# Nanobody edits against a Thalassotalea DUF3630 family protein

Target, a DUF3630 family protein from Thalassotalea: MKLTQINSHTVRLDLANQWDQEQALSLSQEILGKLGEHQVIETIAGADRFDCRFRFAEQDFVLHFEHYSESCWIEADDEFNELGIAPLLPVLIKR

Starting nanobody binder, numbered sequentially along its chain: EVQLVESGGGLVQAGDSLRLSCTASGRTSILLYRAWFRQAPGKEREFVSVIDTLYGNTDYADSVRGRFSISADSAKNTVYLQMNSLKPEDTAVYYCAVAFLHQDDDGRVVYTPDHWGQGTQVTVSS

Co-folded model of the target and the binder:
Amino acid sequence: MKLTQINSHTVRLDLANQWDQEQALSLSQEILGKLGEHQVIETIAGADRFDCRFRFAEQDFVLHFEHYSESCWIEADDEFNELGIAPLLPVLIKR
Amino acid sequence: EVQLVESGGGLVQAGDSLRLSCTASGRTSILLYRAWFRQAPGKEREFVSVIDTLYGNTDYADSVRGRFSISADSAKNTVYLQMNSLKPEDTAVYYCAVAFLHQDDDGRVVYTPDHWGQGTQVTVSS
């Protein structure tokens, strides 16, 4: 898994292997497992999308999977939070 | 828009120490990765050091590791570069930057500057 920060609120995840929609849940659990303590708030699964809203370090984020583009990214959910994606980045690159 | 102002450059002798400062203003979100780059005459800008301002992790170019130290004072929105055991090869314009993180095809962490300061000259005479 390789990270690319897009802006202050978004990081793209380039996964090592191709994945299909059925794998999104297990991949989300693997990715979020790298964070240590976190809380999954909501999971929304569709035909070609999978979204997992979670809390880490008292901040909310959404992990997105989009199958047609094979895109995976995390964005900060709280537009008023000045930290944006920052709490996740140093933790994710260590693992 | 973020603005970065460097200070502390000057002319020193080989073996001397110098401390650079970089103060940020005008931001609306955290400046997570704060970095120093340098550019010697006729060369491209090169990475020197980075700090994450949230957890305090640091990294350095091999050419300065063990001699340079980066630190941050979040209350002042300021990062510092302590440069010890200076060599003539350290002569350059030093730029502070705010950078975004990405990992290249080899999985190496690369810091891509989004904003630059104006630069401060460091000259090390033999």

All structures and binding outcomes here are predicted from computer models of the complex, not measured.

## CDR2 and the target helix

What do Ser29→Asn, Tyr55→His and His102→Tyr do to the starting binder?

Result: The mutant comes out far behind in the prediction. In CDR2, Tyr55 hydrogen-bonds to the backbone of target Pro87 and rests against Pro87, Pro90 and Val91; the smaller histidine keeps only Pro90. Asn29 in CDR1 gains a backbone bond with target Glu82, while Tyr102 in CDR3 still meets target Thr4. Lost helix contact may contribute, but no edit is isolated.

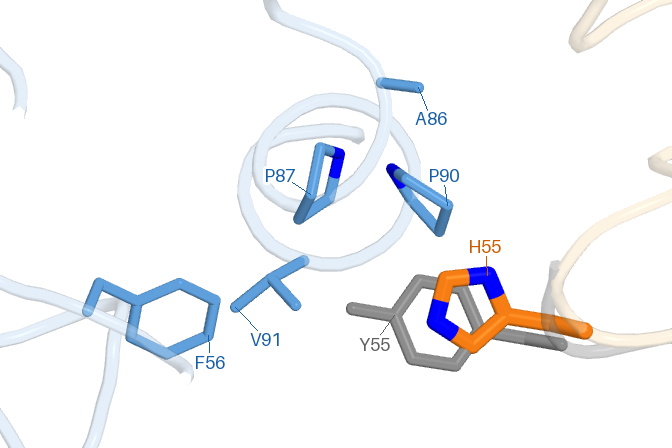
Tyr55→His near target Pro87, Pro90 and Val91, with the old side chain gray, the new one orange and target residues blue. Here and below, any dashes link polar atoms that lie close in one sampled model; the text follows the consensus of the predictions, so the two can differ.

How do Leu54→Gly, Tyr55→Leu and Phe100→Tyr fare?

Result: They fall far behind the start in the prediction. Glycine has no side chain to cover target Ala86 and Pro87, and Leu55 retains only target Pro90. In CDR3, Tyr100 keeps target Gln5 and Asn7 but trades Ile6 for Ser8, perhaps because of its added hydroxyl.

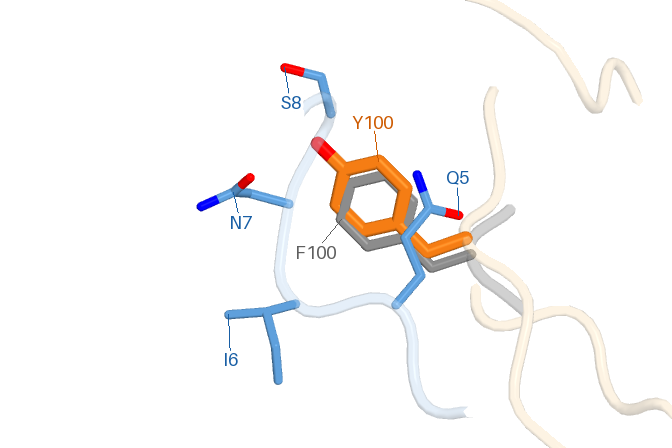
Phe100→Tyr beside target Gln5, Ile6, Asn7 and Ser8.

What follows from Ile30→Val, Tyr33→Trp and Asp52→Glu?

Result: The prediction puts this mutant far behind the start. Val30 loses the backbone pairing with target Glu82, and the bulkier Trp33 only grazes target Leu89, where tyrosine sat snugly. Glu52 still meets target Pro90. A poorer CDR1 fit is plausible.

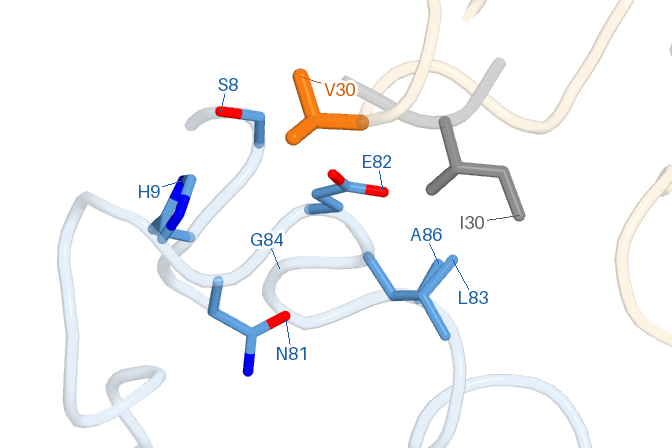
Ile30→Val near target Ser8, Glu82 and Leu83.

## CDR3 and the target's N-terminal strand

Where do Ser29→Ile, Phe100→Ile and Asp105→Ser land?

Result: Far behind in the prediction, so the start remains the best design so far. Phe100 spans target Gln5, Ile6 and Asn7, whereas isoleucine, branched close to its backbone, reaches only Gln5. Ser105 replaces a salt bridge to target Lys2 with a hydrogen bond. Ile29 stays peripheral.

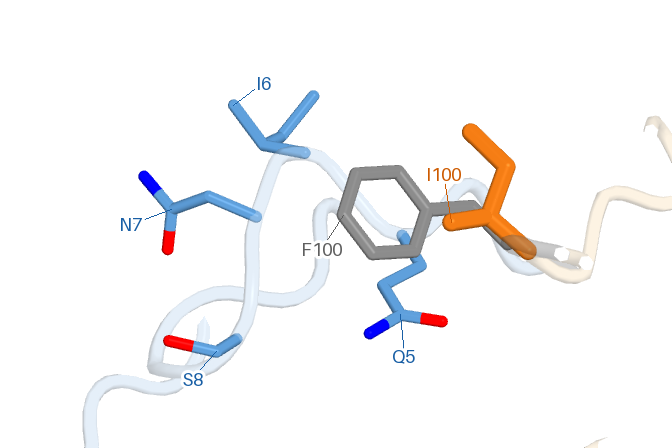
Phe100→Ile beside target Gln5, Ile6 and Asn7.

What happens with Ile30→Ala, Leu31→Tyr and Leu101→Val?

Result: This mutant comes out ahead in the prediction, and all three edits carry forward. Val101 preserves the backbone bonds to target Gln5 and adds target Leu89 to its Ile93 contact. Valine favors extended backbones and may suit this junction of strand and hydrophobic patch. Ala30 keeps its pairing with target Glu82; Tyr31 makes no lasting contact. Several CDR2 contacts disappear, suggesting they are dispensable.

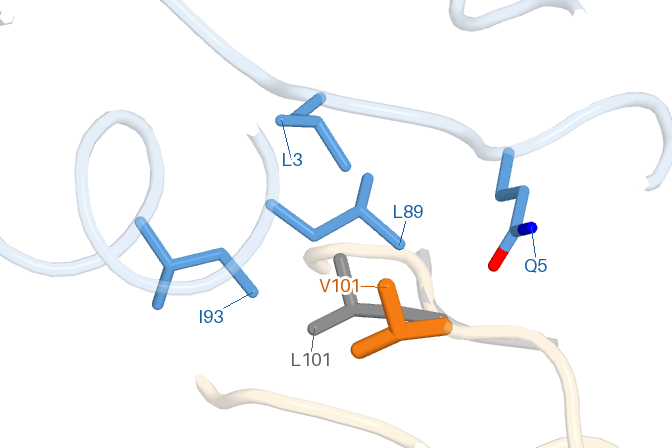
Leu101→Val among target Gln5, Leu89 and Ile93.

How do His102→Gln, Gln103→Tyr and Asp104→Asn compare with the best design so far?

Result: They come out behind in the prediction and are dropped. Gln102 shifts from target Thr4 to Lys2. Tyr103 touches target Ile93 and retains backbone pairing with target Leu3, but loses glutamine's side-chain bond there. Asn104 remains marginal, and binder Asp105 exchanges its Lys2 salt bridge for bonds to the target backbone.

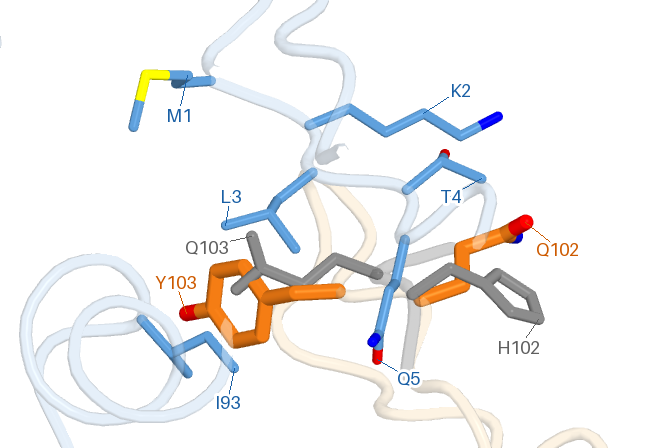
Gln103→Tyr and His102→Gln near target Lys2, Leu3, Thr4 and Ile93.

What about Tyr55→Asp, Phe100→Leu and His102→Glu?

Result: The prediction places them ahead, making this the best design so far. Negatively charged Glu102 keeps target Thr4 and forms a salt bridge with target Lys2. Leu100 maintains phenylalanine's contacts with target Gln5 and Asn7. Asp55 gives up most of the helix contact, so losing Tyr55 is unlikely to explain the earlier setbacks alone. The edits share the credit.

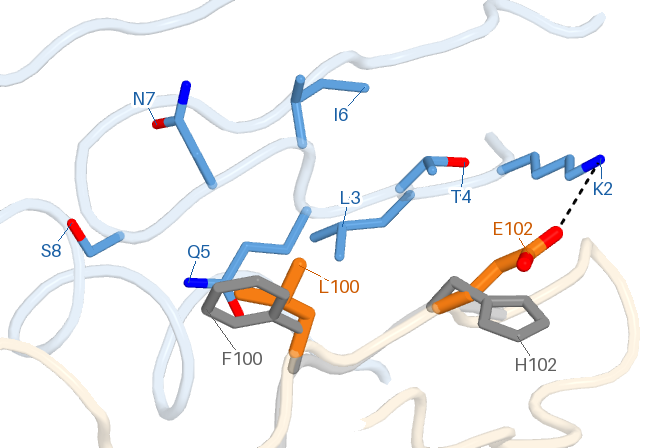
Phe100→Leu and His102→Glu along target Lys2, Thr4, Gln5 and Asn7.

What do Thr28→Ala, Ala99→Val and Val109→Leu change?

Result: The mutant comes out level in the prediction and is not kept. The longer Leu109 reaches target Ile93, while binder Gln103 stops resting against target Lys94. Position 28 stays off the target, and position 99 still only brushes target Gln5.

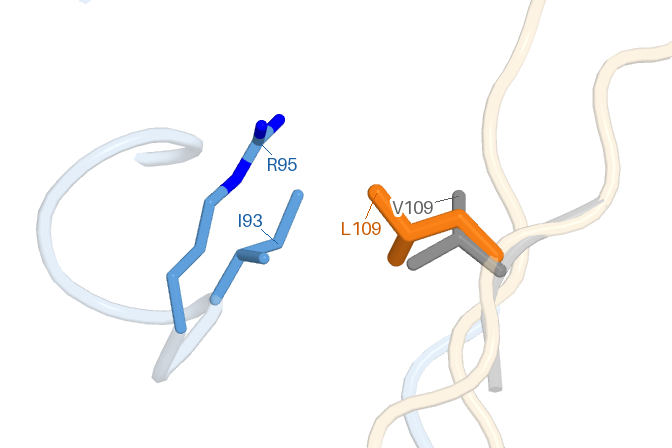
Val109→Leu near target Ile93 and Arg95.

How does the binder take Tyr33→Met, Leu100→His and Val101→Trp?

Result: It comes out far behind the best design so far in the prediction, with no reliable placement on the target. New contacts therefore cannot be read. Tryptophan might crowd the space valine occupies beside target Leu89 and Ile93, but either other edit could be responsible.

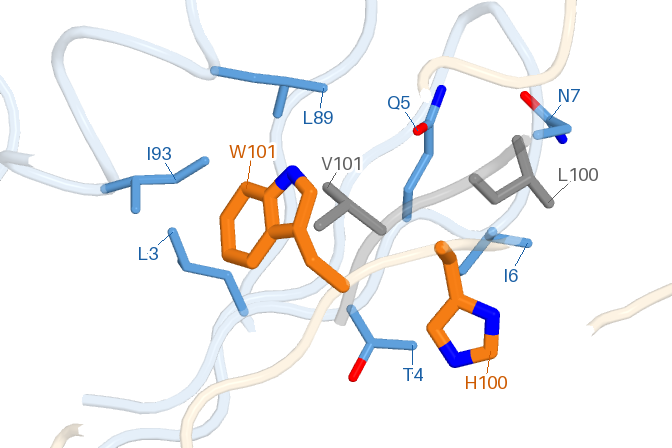
Val101→Trp and Leu100→His with target Gln5, Asn7, Leu89 and Ile93.

## CDR1 and the neighboring loops

What comes of Thr28→Ala, Leu54→Asn and Tyr111→Phe?

Result: A level finish in the prediction, leaving the best design so far unchanged. Asn54 rests against target Pro90, which leucine only skimmed, while binder Leu32 loses that contact. Positions 28 and 111 stay clear of the target. Position 54 apparently tolerates a polar side chain.

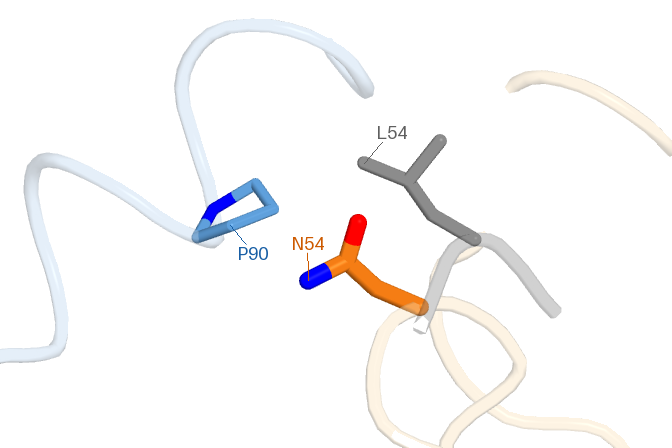
Leu54→Asn beside target Pro90.

Where do Leu32→His, Tyr33→Asn and Leu100→Gln leave the binder?

Result: The prediction leaves it far behind, without a trustworthy bound arrangement. Leu32 had covered target Leu89 and Pro90, and Leu100 had lain along target Gln5 and Asn7. More polar replacements may be harder to bury, though the separate effects are unknown.

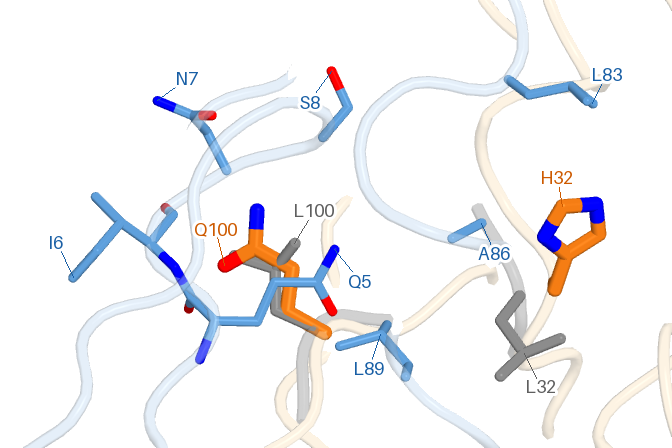
Leu100→Gln and Leu32→His with target Gln5, Asn7 and Leu89.

How do Arg27→Ser, Ala30→Tyr and Val101→Ile perform?

Result: They draw level in the prediction and are not carried forward. Ile101 reproduces valine's contacts, consistent with their similar branching. Tyr30 spreads over target Ser8, His9, Glu82, Leu83 and Gly84 but loses its backbone bond to Glu82. Ser27 gives up a faint contact with target Glu79. Broader contact brings no net gain here.

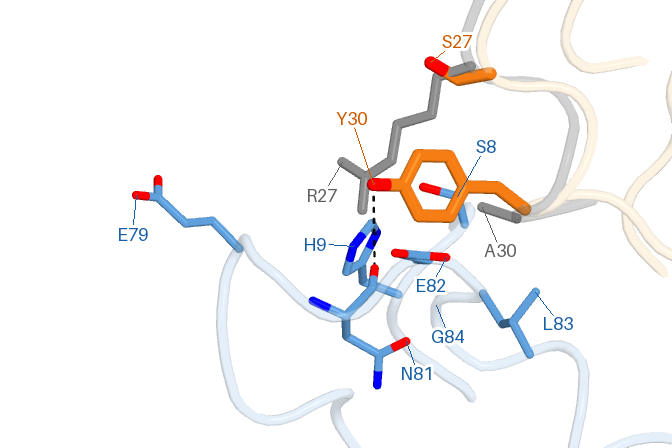
Ala30→Tyr and Arg27→Ser near target Ser8, His9, Glu79, Glu82 and Leu83.

What is the effect of Tyr31→Ser, Leu100→Thr and Val101→Met?

Result: This mutant trails far behind in the prediction, and its position on the target is uncertain. The edits remove the ring touching target Ser8, shorten the side chain beside target Asn7 and put a flexible chain next to target Leu89. Any of these could loosen the fit.

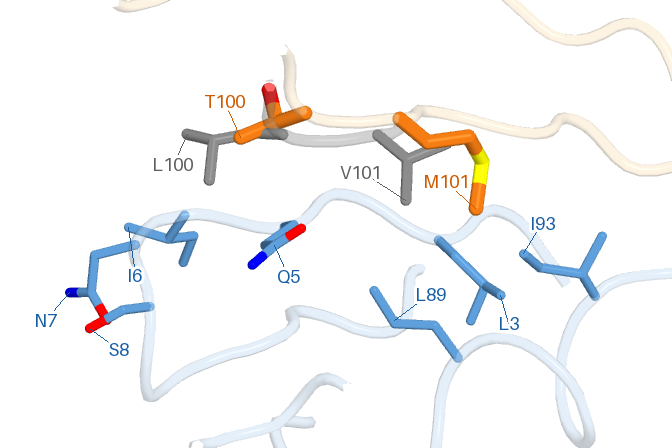
Val101→Met and Leu100→Thr with target Gln5, Asn7, Leu89 and Ile93.

And Ser29→Ala, Ala30→Ser and Glu102→Gln?

Result: Neither ahead nor behind in the prediction, so the best design so far stands. Ala29 loses the bond to target Glu82, while Ser30 gains one to target Ser8. Neutral Gln102 keeps target Thr4 but loses the Lys2 salt bridge. That bridge thus seems optional, unless the other edits compensate.

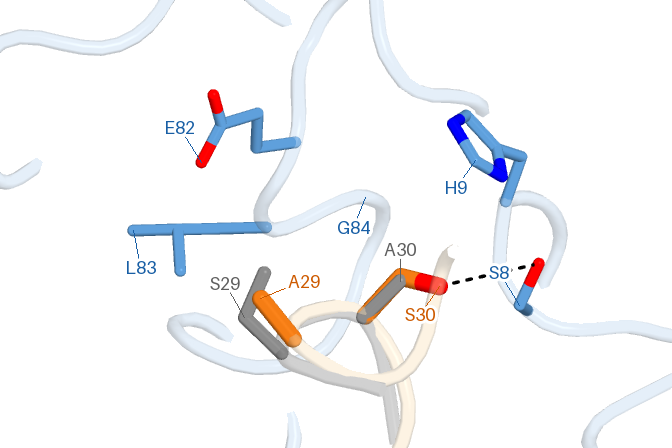
Ala30→Ser and Ser29→Ala near target Ser8, Glu82 and Leu83.

## CDR3 and its flanks

What happens with Tyr33→Met, Ala99→Gln and Asp106→Gln?

Result: The mutant comes out far behind in the prediction. Tyr33 had only light contact with target Leu89 and Ile93, and Ala99 with target Gln5; none of the replacements holds the target. These small losses hardly explain the outcome. Tyr33 might support the binder's own loops, since every mutant replacing it falls far behind.

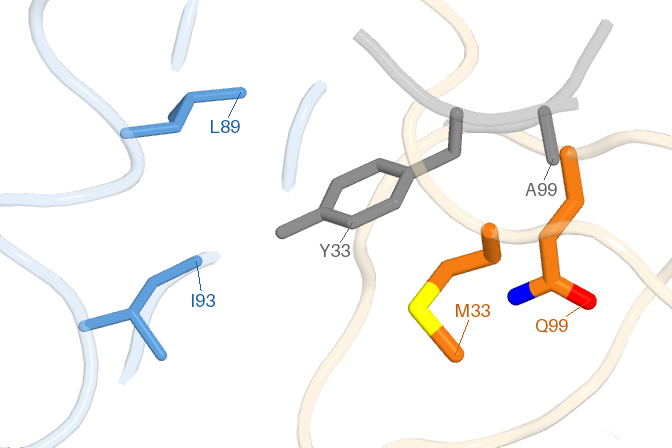
Tyr33→Met and Ala99→Gln with target Leu89 and Ile93.

How do Leu100→Asn, Gln103→Asn and Asp104→Asn fare?

Result: In the prediction they end up far behind. Asn100 hydrogen-bonds to target Gln5 but loses Asn7. The shorter Asn103 still pairs with target Leu3, yet no longer reaches Ile93 or Lys94, and Asn104 loses its faint contacts. Reach may matter more than added hydrogen bonding.

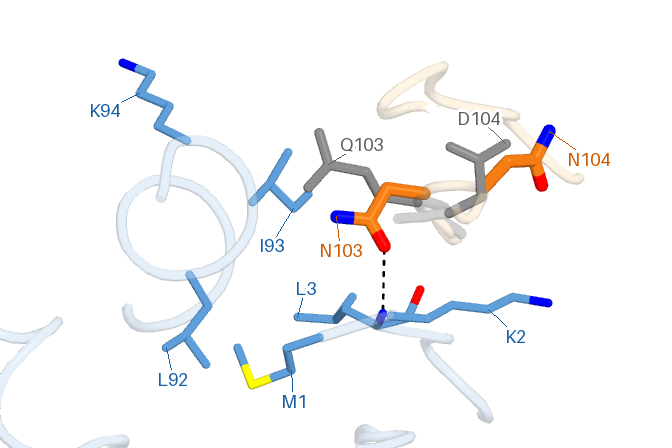
Gln103→Asn and Asp104→Asn near target Lys2, Leu3, Ile93 and Lys94.

What do Leu54→Val, Leu100→Ser and Asp106→Ser bring?

Result: They come out far behind the best design so far in the prediction. Small Ser100 touches target Gln5 but misses Asn7, a plausible cause because positions 54 and 106 have little or no target contact before or after. Binder Asp52 gains a salt bridge to target Arg95 without rescuing the mutant.

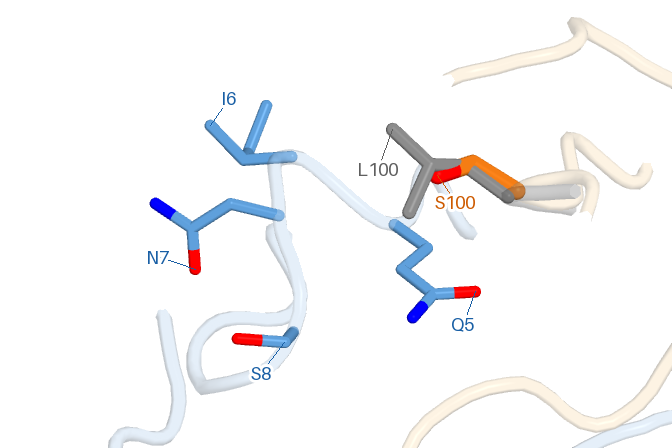
Leu100→Ser beside target Gln5 and Asn7.

## The whole interface

The overall best design carries Ile30→Ala, Leu31→Tyr, Tyr55→Asp, Phe100→Leu, Leu101→Val and His102→Glu. It comes out ahead of the start in the prediction, with a confidently modelled interface.

Final binder: EVQLVESGGGLVQAGDSLRLSCTASGRTSAYLYRAWFRQAPGKEREFVSVIDTLDGNTDYADSVRGRFSISADSAKNTVYLQMNSLKPEDTAVYYCAVALVEQDDDGRVVYTPDHWGQGTQVTVSS

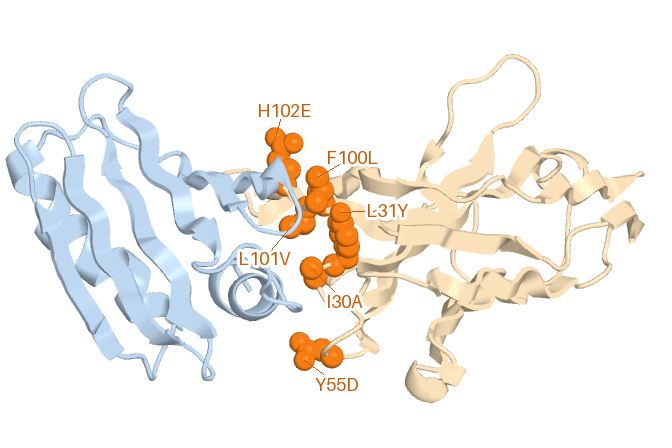
The final complex, with the target pale blue, the binder pale orange and side chains that differ from the start as orange spheres.

The predictions favor a CDR3 that pairs with the target's N-terminal strand, through the backbones of binder positions 101 and 103 at target Gln5 and Leu3. They favor leucine at 100, spanning target Gln5 and Asn7, and valine or isoleucine at 101, against target Leu89 and Ile93. Glutamine at 103 reaches target Ile93 and Lys94, while Asp105 bonds to the target's N-terminal backbone. Glutamate at 102 complements target Lys2, though glutamine appears acceptable.

In CDR1, the predictions favor keeping Tyr31 near target Ser8, hydrophobic Leu32 over target Leu89 and Pro90, and Tyr33. Position 30 accommodates alanine, serine or tyrosine beside target Glu82 and Leu83. Extensive CDR2 contact appears unnecessary.

Because edits always came in groups, the cautions are inferences. The predictions argue against replacing Tyr33, putting polar or beta-branched residues at 100, using tryptophan or methionine at 101, and shortening Gln103.